Mutating a minibinder against a DSBA-like protein

A tryptophan lying between two cysteines marks the binding site on this target, a DSBA-like thioredoxin domain-containing protein from Alphaproteobacteria. The binder is an 80-residue design with three helices. All structures and binding outcomes here are computed predictions, not measurements.

Target: MPRFTYLYDTYCGWCYAGAPVISALVEAGAEVEMHHRWLFAPEHAQTMGSGLGRMIEQHDARAEQLSGQPFSETYRENILRAPEERLESTLTAQAAALVHDQGAKVEMALARRLQKARWEEGRSAQDAAYIEQILSDEFDTSTALSDASDAARAMAQETERLMHQYGLSGVPVLIMERDETLYNIALSDYYNRPEEITTLLR

Starting binder: MNEEFYEVILEFFEESDDGEHHSFVLAIYAQPSIEKKIEKLKKKLKSLKSDDSEDDADNNKFIIEIIEKLIEVLEKELKQ

Predicted complex (target, then binder):
Amino acid sequence: MPRFTYLYDTYCGWCYAGAPVISALVEAGAEVEMHHRWLFAPEHAQTMGSGLGRMIEQHDARAEQLSGQPFSETYRENILRAPEERLESTLTAQAAALVHDQGAKVEMALARRLQKARWEEGRSAQDAAYIEQILSDEFDTSTALSDASDAARAMAQETERLMHQYGLSGVPVLIMERDETLYNIALSDYYNRPEEITTLLR
Amino acid sequence: MNEEFYEVILEFFEESDDGEHHSFVLAIYAQPSIEKKIEKLKKKLKSLKSDDSEDDADNNKFIIEIIEKLIEVLEKELKQ
């Protein structure tokens, strides 16, 4: 039985592109260790108005083409073209920490729901109240995101140590361990056929 | 932001399908410090050159070329 390690950031566009692939793997019952990376740290986060929104729009074009995931006009209007919107992952790292012990099915479902909020609903990365409503209504979690700050930092530090240990510097990454050998799985092979990832379980 | 730096990144985004490489390059763009950008680029370059496998050779060759060009552009800007 292979074991999987998934390194991701909920607000990474290529993580959104690959999300159906990871969902198929998790729903097939694969053992997946989820590691939320804090790819977009908050301390000097740039705003979309700095030119970042235009750069992200170029970055997104290939991911949209290959994955078929909806990068909605609402997302473009409310996020990429909102000059004061910042790209940061603080709230999603906190949300992931709150559900992490419930296992990969729950954590992946949360990641996909927050990605829908961003790429389909155009919700700000700083909208803590909306994310808390999702957690309460759909994930039976009433804990405030700010109460998860220490846990989220600890998870981010552990993820960074793991990435350094394996020489990794980006997300998404899916690592399969089979017979004591590690394989870096090319998620791009599965974007338009996500169910085919389950052949790895054989 | 240096116009040459911007154009190298756009070329990369148009020609690569590797999501991990895309997210790395975007994170480099988002990093506000030129010195920190250079530090992270050099670290990635060292890792890529030491782990080059036959199966990944062409894909790694492209990102290595891009990283080398980004470092060159940033170091030139830093000296000015």

Every mutation is made in the binder, and the parent is the best design so far.

Problem 1. In the binder, Ser23 hydrogen-bonds to the backbone of target Val171, while Ser16 and Lys43 graze target Arg62 and His164. Does S16P/S23V/K43P give the target a stronger partner? Solution. No, a far weaker one is predicted, with no reliable placement. Valine cannot make serine's side-chain bond, and proline may disrupt helix 3.

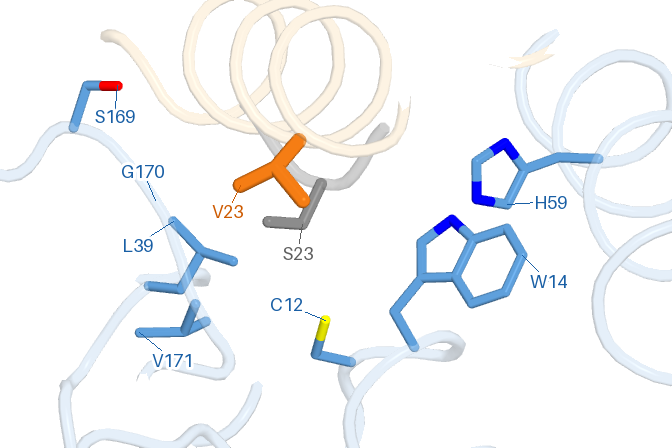
S23V near target Trp14 and Val171, with the old side chain gray, the new one orange and target residues blue. Each close-up shows one of several predicted models, with close polar atoms joined by dashes; the text counts only contacts that most of the models share.

Problem 2. Binder Tyr6 rests on target Met55, and binder Gly19 brushes target Trp14, Val171 and Pro172. Should Y6F/G19A keep, gain or lose binding? Solution. It is expected to lose binding. Phe6 still meets target Met55, and Ala19 now presses against target Trp14, so the contacts do not explain the loss.

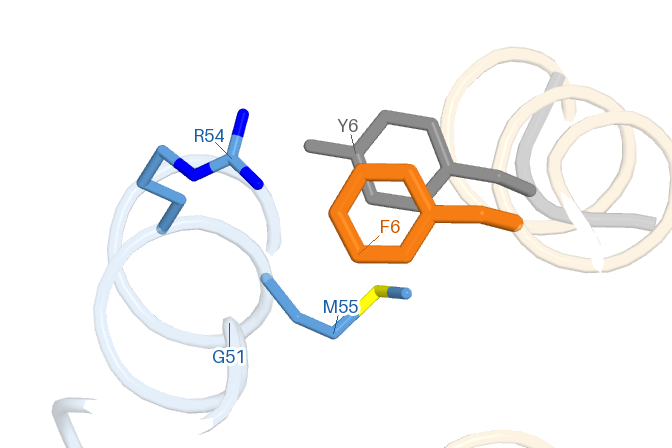
Y6F beside target Gly51, Arg54 and Met55.

Problem 3. F13Y/S23F/K44F replaces a ring lying against target Met55, Gln58 and His59, along with the hydrogen-bond partners of target Val171 and Ser169. What is the net effect? Solution. A large predicted loss, with no credible complex. Neither new phenylalanine can supply those bonds, and position 23 may lack room for a ring.

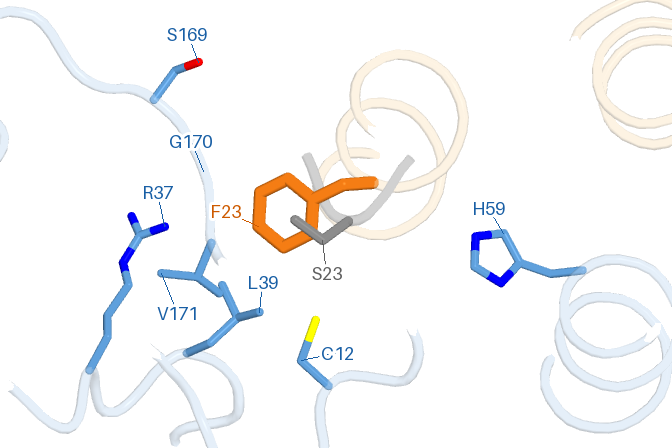
S23F near target Cys12, Leu39 and Val171.

Problem 4. Binder Leu26 nestles against target Ile56 and His59, and binder Ala27 just reaches target Leu39. How does L26N/A27F stack up against the parent? Solution. Far behind in predicted binding, and its position is uncertain. Polar asparagine probably suits this greasy patch poorly, though the added phenylalanine could also crowd it.

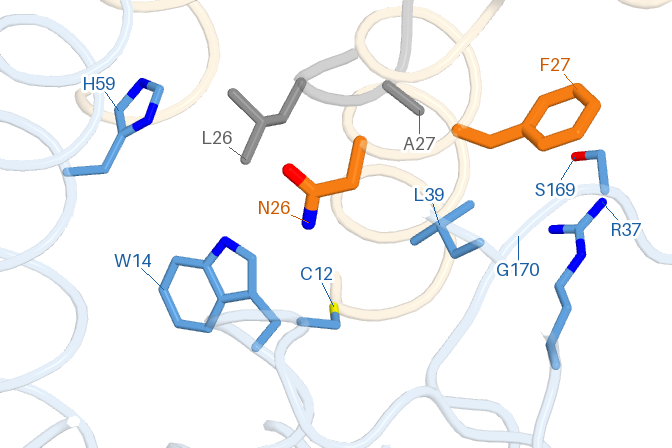
L26N/A27F near target Trp14, Leu39 and His59.

Problem 5. Binder Glu14 skims target Arg62. Binder Tyr29 covers target Leu52 and Met55, and its backbone bonds to target Gln46. Is E14F/Y29S a stronger partner? Solution. No, it is modelled as much weaker, without a dependable fit. Serine is plausibly too small to cover those hydrophobic side chains, but neither mutation is tested alone.

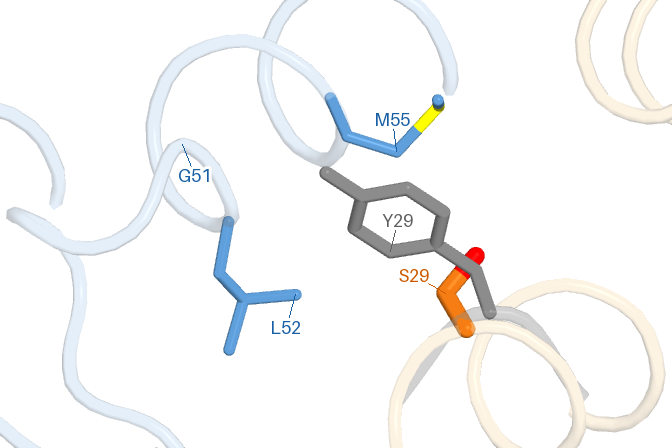
Y29S, overlaid on the parent's pose, with target Gly51, Leu52 and Met55.

Problem 6. In the binder loop after helix 2, Gln31 lightly touches target Gln46 and Pro32 leans on target His44. Will Q31N/P32K keep, gain or lose binding? Solution. It is predicted to gain, and becomes the parent. Lys32 contacts target His44 and Gln46 and makes a backbone-to-backbone hydrogen bond with His44, while Asn31 stays peripheral. Binder Ala30 now pairs backbones with target Gln46, and binder Leu26 and Ala27 reach target Phe40. Replacing proline provides a backbone NH, which may help the loop settle against the target.

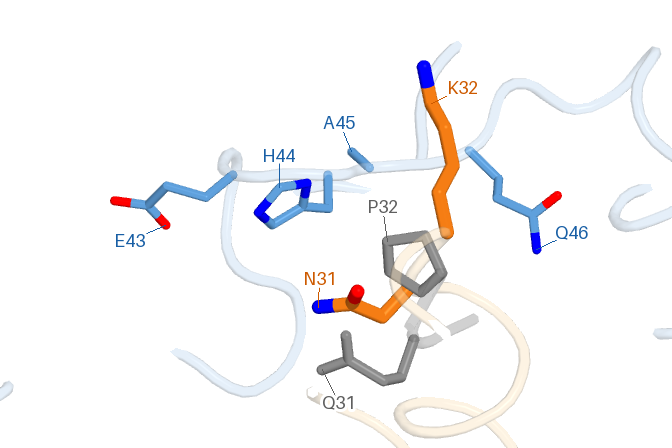
Q31N/P32K beside target Glu43, His44, Ala45 and Gln46.

Problem 7. Binder Glu20 bonds to the backbones of target Ser169 and Gly170 and lies against Gly170 and Val173. Binder Ala30 meets target Gln46 and Leu52. What is the net effect of E20Q/A30L? Solution. A computed gain, so both mutations carry forward. Gln20 keeps the packing but bonds to the backbone of target Pro172. Leu30 spans target Phe40, Gln46 and Leu52, as binder Ala27 leaves target Leu39 and Phe40. An amide can donate a hydrogen bond to a backbone carbonyl, and leucine fills more hydrophobic space; either may account for the gain.

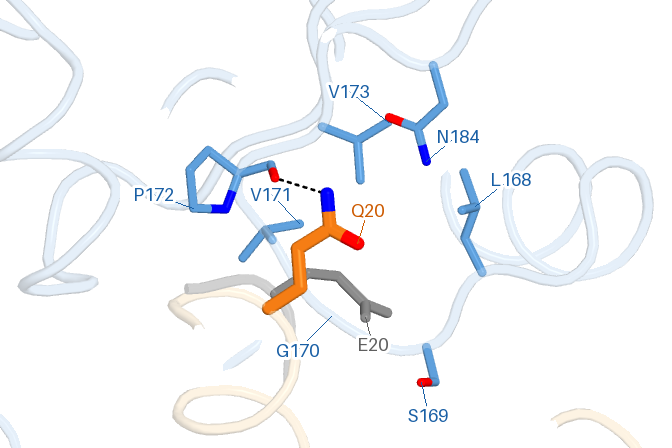
E20Q among target Gly170, Pro172, Val173 and Asn184.

Problem 8. Binder Leu10 sits against target Met55 and Gln58, while binder Ser47 has no consistent contact. How does L10V/S47K compare with the parent? Solution. It falls far behind in the prediction and finds no convincing placement. The contacts do not reveal which mutation is responsible.

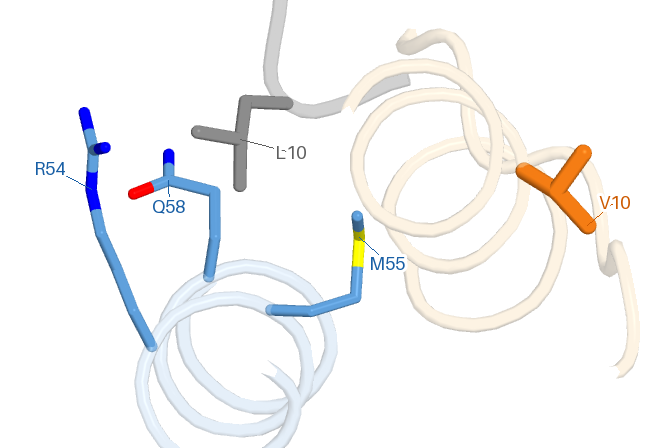
L10V, overlaid on the parent's pose, with target Arg54, Met55 and Gln58.

Problem 9. Binder Asp17 forms a salt bridge with target Arg62 and touches target Leu66. Binder Glu14 and Ser16 graze that arginine, with Glu14 also near target Gln58. Does E14Q/S16G/D17L make a stronger partner? Solution. No, a much weaker one is expected. All three new residues make only glancing contacts, and binder Gln20 loses its bond to target Pro172. Removing two negative charges near an arginine while loosening the loop with glycine may unsettle this region.

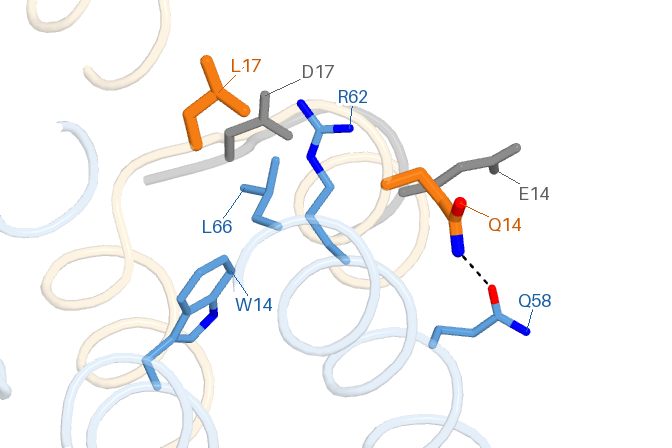
E14Q/D17L near target Trp14, Gln58, Arg62 and Leu66.

Problem 10. Binder Leu10 and Phe13 both contact target Met55 and Gln58, with Phe13 also on target His59. Binder Lys44 bonds to and rests on target Ser169. Should L10V/F13L/K44E keep, gain or lose binding? Solution. A gain is predicted, making this mutant the parent. Val10 retains target Gln58, and Glu44 bonds to target Ser169. Leu13 fits among target Trp14, Gln58, His59 and Arg62, its backbone bonding to the arginine. Binder Glu3 gains a salt bridge to target Arg54 and binder Phe5 reaches target Met55, although binder Asp17 loses its salt bridge. Smaller side chains may let helix 1 reseat. L10V also appears in mutant 8, so its companions evidently matter.

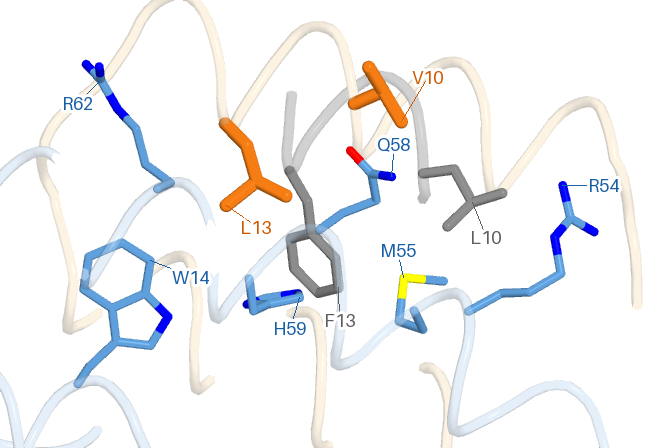
L10V/F13L facing target Trp14, Met55, Gln58, His59 and Arg62.

Problem 11. Binder Leu13 occupies that niche beside target Trp14, binder Phe24 touches target Ser169, and binder Leu26 contacts target Phe40 and Ile56. What does L13N/F24Y/L26M do to binding overall? Solution. It brings a large predicted loss, with no trustworthy bound structure. Putting a polar amide in leucine's niche is one plausible cause, though the other mutations may contribute.

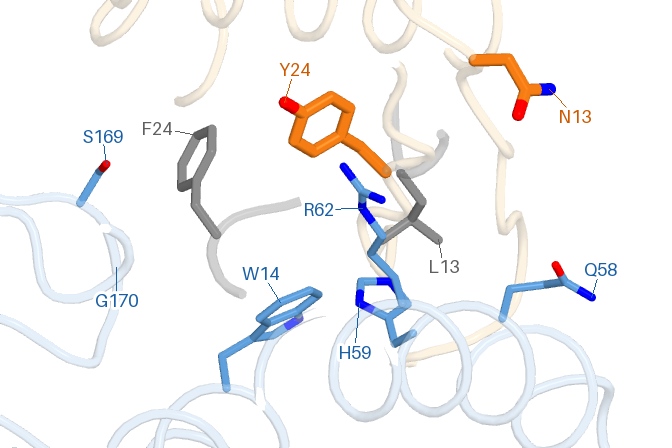
L13N/F24Y, overlaid on the parent's pose, near target Trp14, His59, Arg62 and Ser169.

Problem 12. Binder Leu30 lies against target Phe40, Gln46 and Leu52, while binder Lys32 now only brushes target Glu43. Where does L30R/K32Y stand against the parent? Solution. Far behind as modelled, and it cannot be placed reliably. A charged arginine in leucine's largely hydrophobic seat seems the likelier cause.

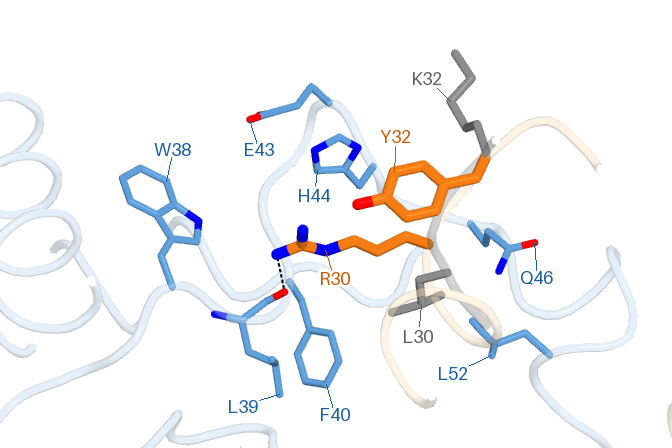
L30R/K32Y near target Phe40, Glu43, Gln46 and Leu52.

Problem 13. Binder Val10 contacts target Gln58, binder Lys43 skims target His164, and binder Glu44 bonds to target Ser169. Is V10Y/K43N/E44L a stronger partner? Solution. No, it is predicted to be far weaker. Tyr10 still meets target Gln58, but Asn43 has no lasting contact and Leu44 loses the hydrogen bond. Binder Leu13 leaves target Trp14, and binder Tyr6 and Gln20 lose bonds to target Gln58 and Asn184. Added bulk may displace helix 1 just as helix 3 loses its polar anchor.

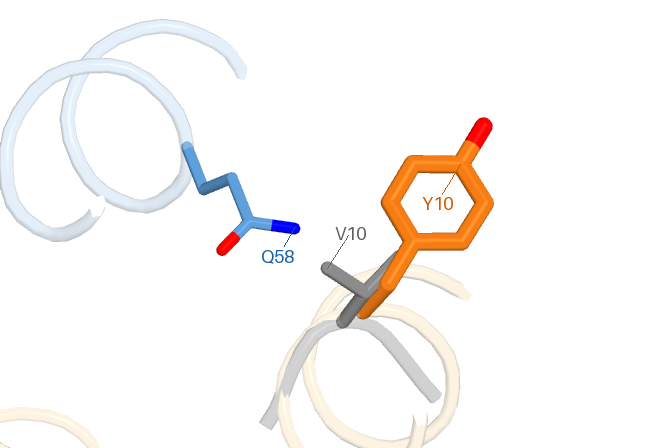
V10Y beside target Gln58.

Problem 14. Binder Tyr6 lies across target Arg54, Met55 and Gln58, hydrogen-bonding to the last, and binder Leu26 meets target Phe40 and Ile56. Will Y6R/L26M keep, gain or lose binding? Solution. A heavy loss is expected. Arg6 scarcely reaches target Ser50, and Met26 shifts to target Met55. Helix 2 gains some contacts, but binder Met1, Glu3 and Phe5 let go of target Gly51, Arg54 and Met55. Repulsion between the new arginine and target Arg54 may dislodge helix 1.

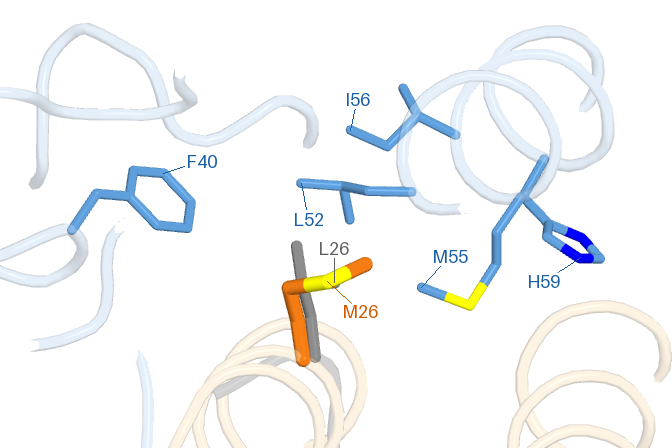
L26M among target Phe40, Leu52, Met55, Ile56 and His59.

Problem 15. E3R/Y6L replaces the salt-bridge partner of target Arg54 and the ring covering target Arg54, Met55 and Gln58. What is the net effect? Solution. A large computed loss, with no well-defined complex. The reversed charge probably repels target Arg54, and leucine lacks tyrosine's flat face and hydroxyl.

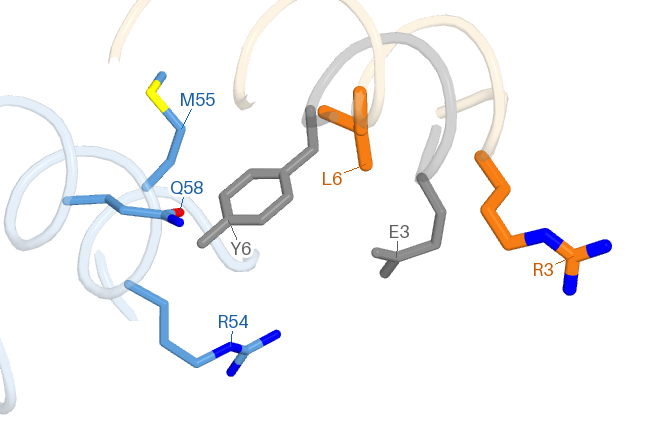
E3R/Y6L beside target Arg54, Met55 and Gln58.

The best design is mutant 10, which carries L10V/F13L/E20Q/A30L/Q31N/P32K/K44E. It is predicted to bind far better than the starting binder, through a confidently modelled interface.

Final binder: MNEEFYEVIVEFLEESDDGQHHSFVLAIYLNKSIEKKIEKLKKELKSLKSDDSEDDADNNKFIIEIIEKLIEVLEKELKQ

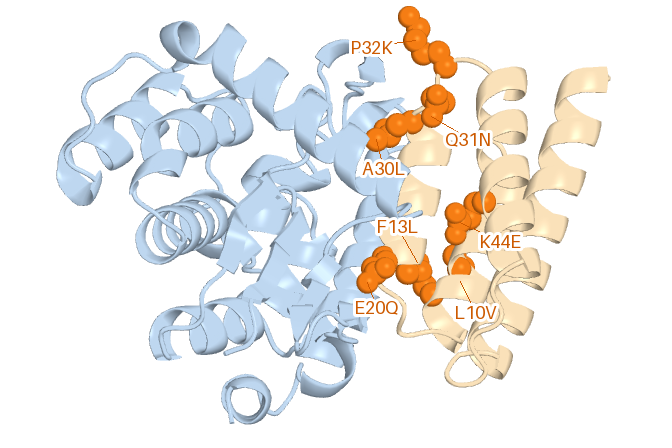
The final complex, with the target pale blue, the binder pale orange and side chains that differ from the start as orange spheres.

The predictions favor a hydrophobic centre of moderately sized binder side chains: Leu13 beside target Trp14 and His59, Leu26 on target Phe40 and Ile56, and Leu30 on target Phe40 and Leu52. Along helix 1, they favor an acid at position 3 facing target Arg54, tyrosine at 6 across target Met55 and Gln58, and a compact residue at 10.

Around that centre, the favored binder residues are polar: Gln20 and Ser23 bond to the backbones of target Pro172 and Val171, position 44 bonds to target Ser169, and Asp17 stays near target Leu66 and Ser188. The predictions discourage proline at binder position 32, polar replacements for the central leucines, hydrophobic replacements for the hydrogen-bonding residues, a small residue in place of Tyr29, and positive charge near target Arg54. Because every mutant combines mutations, each of these preferences remains an inference.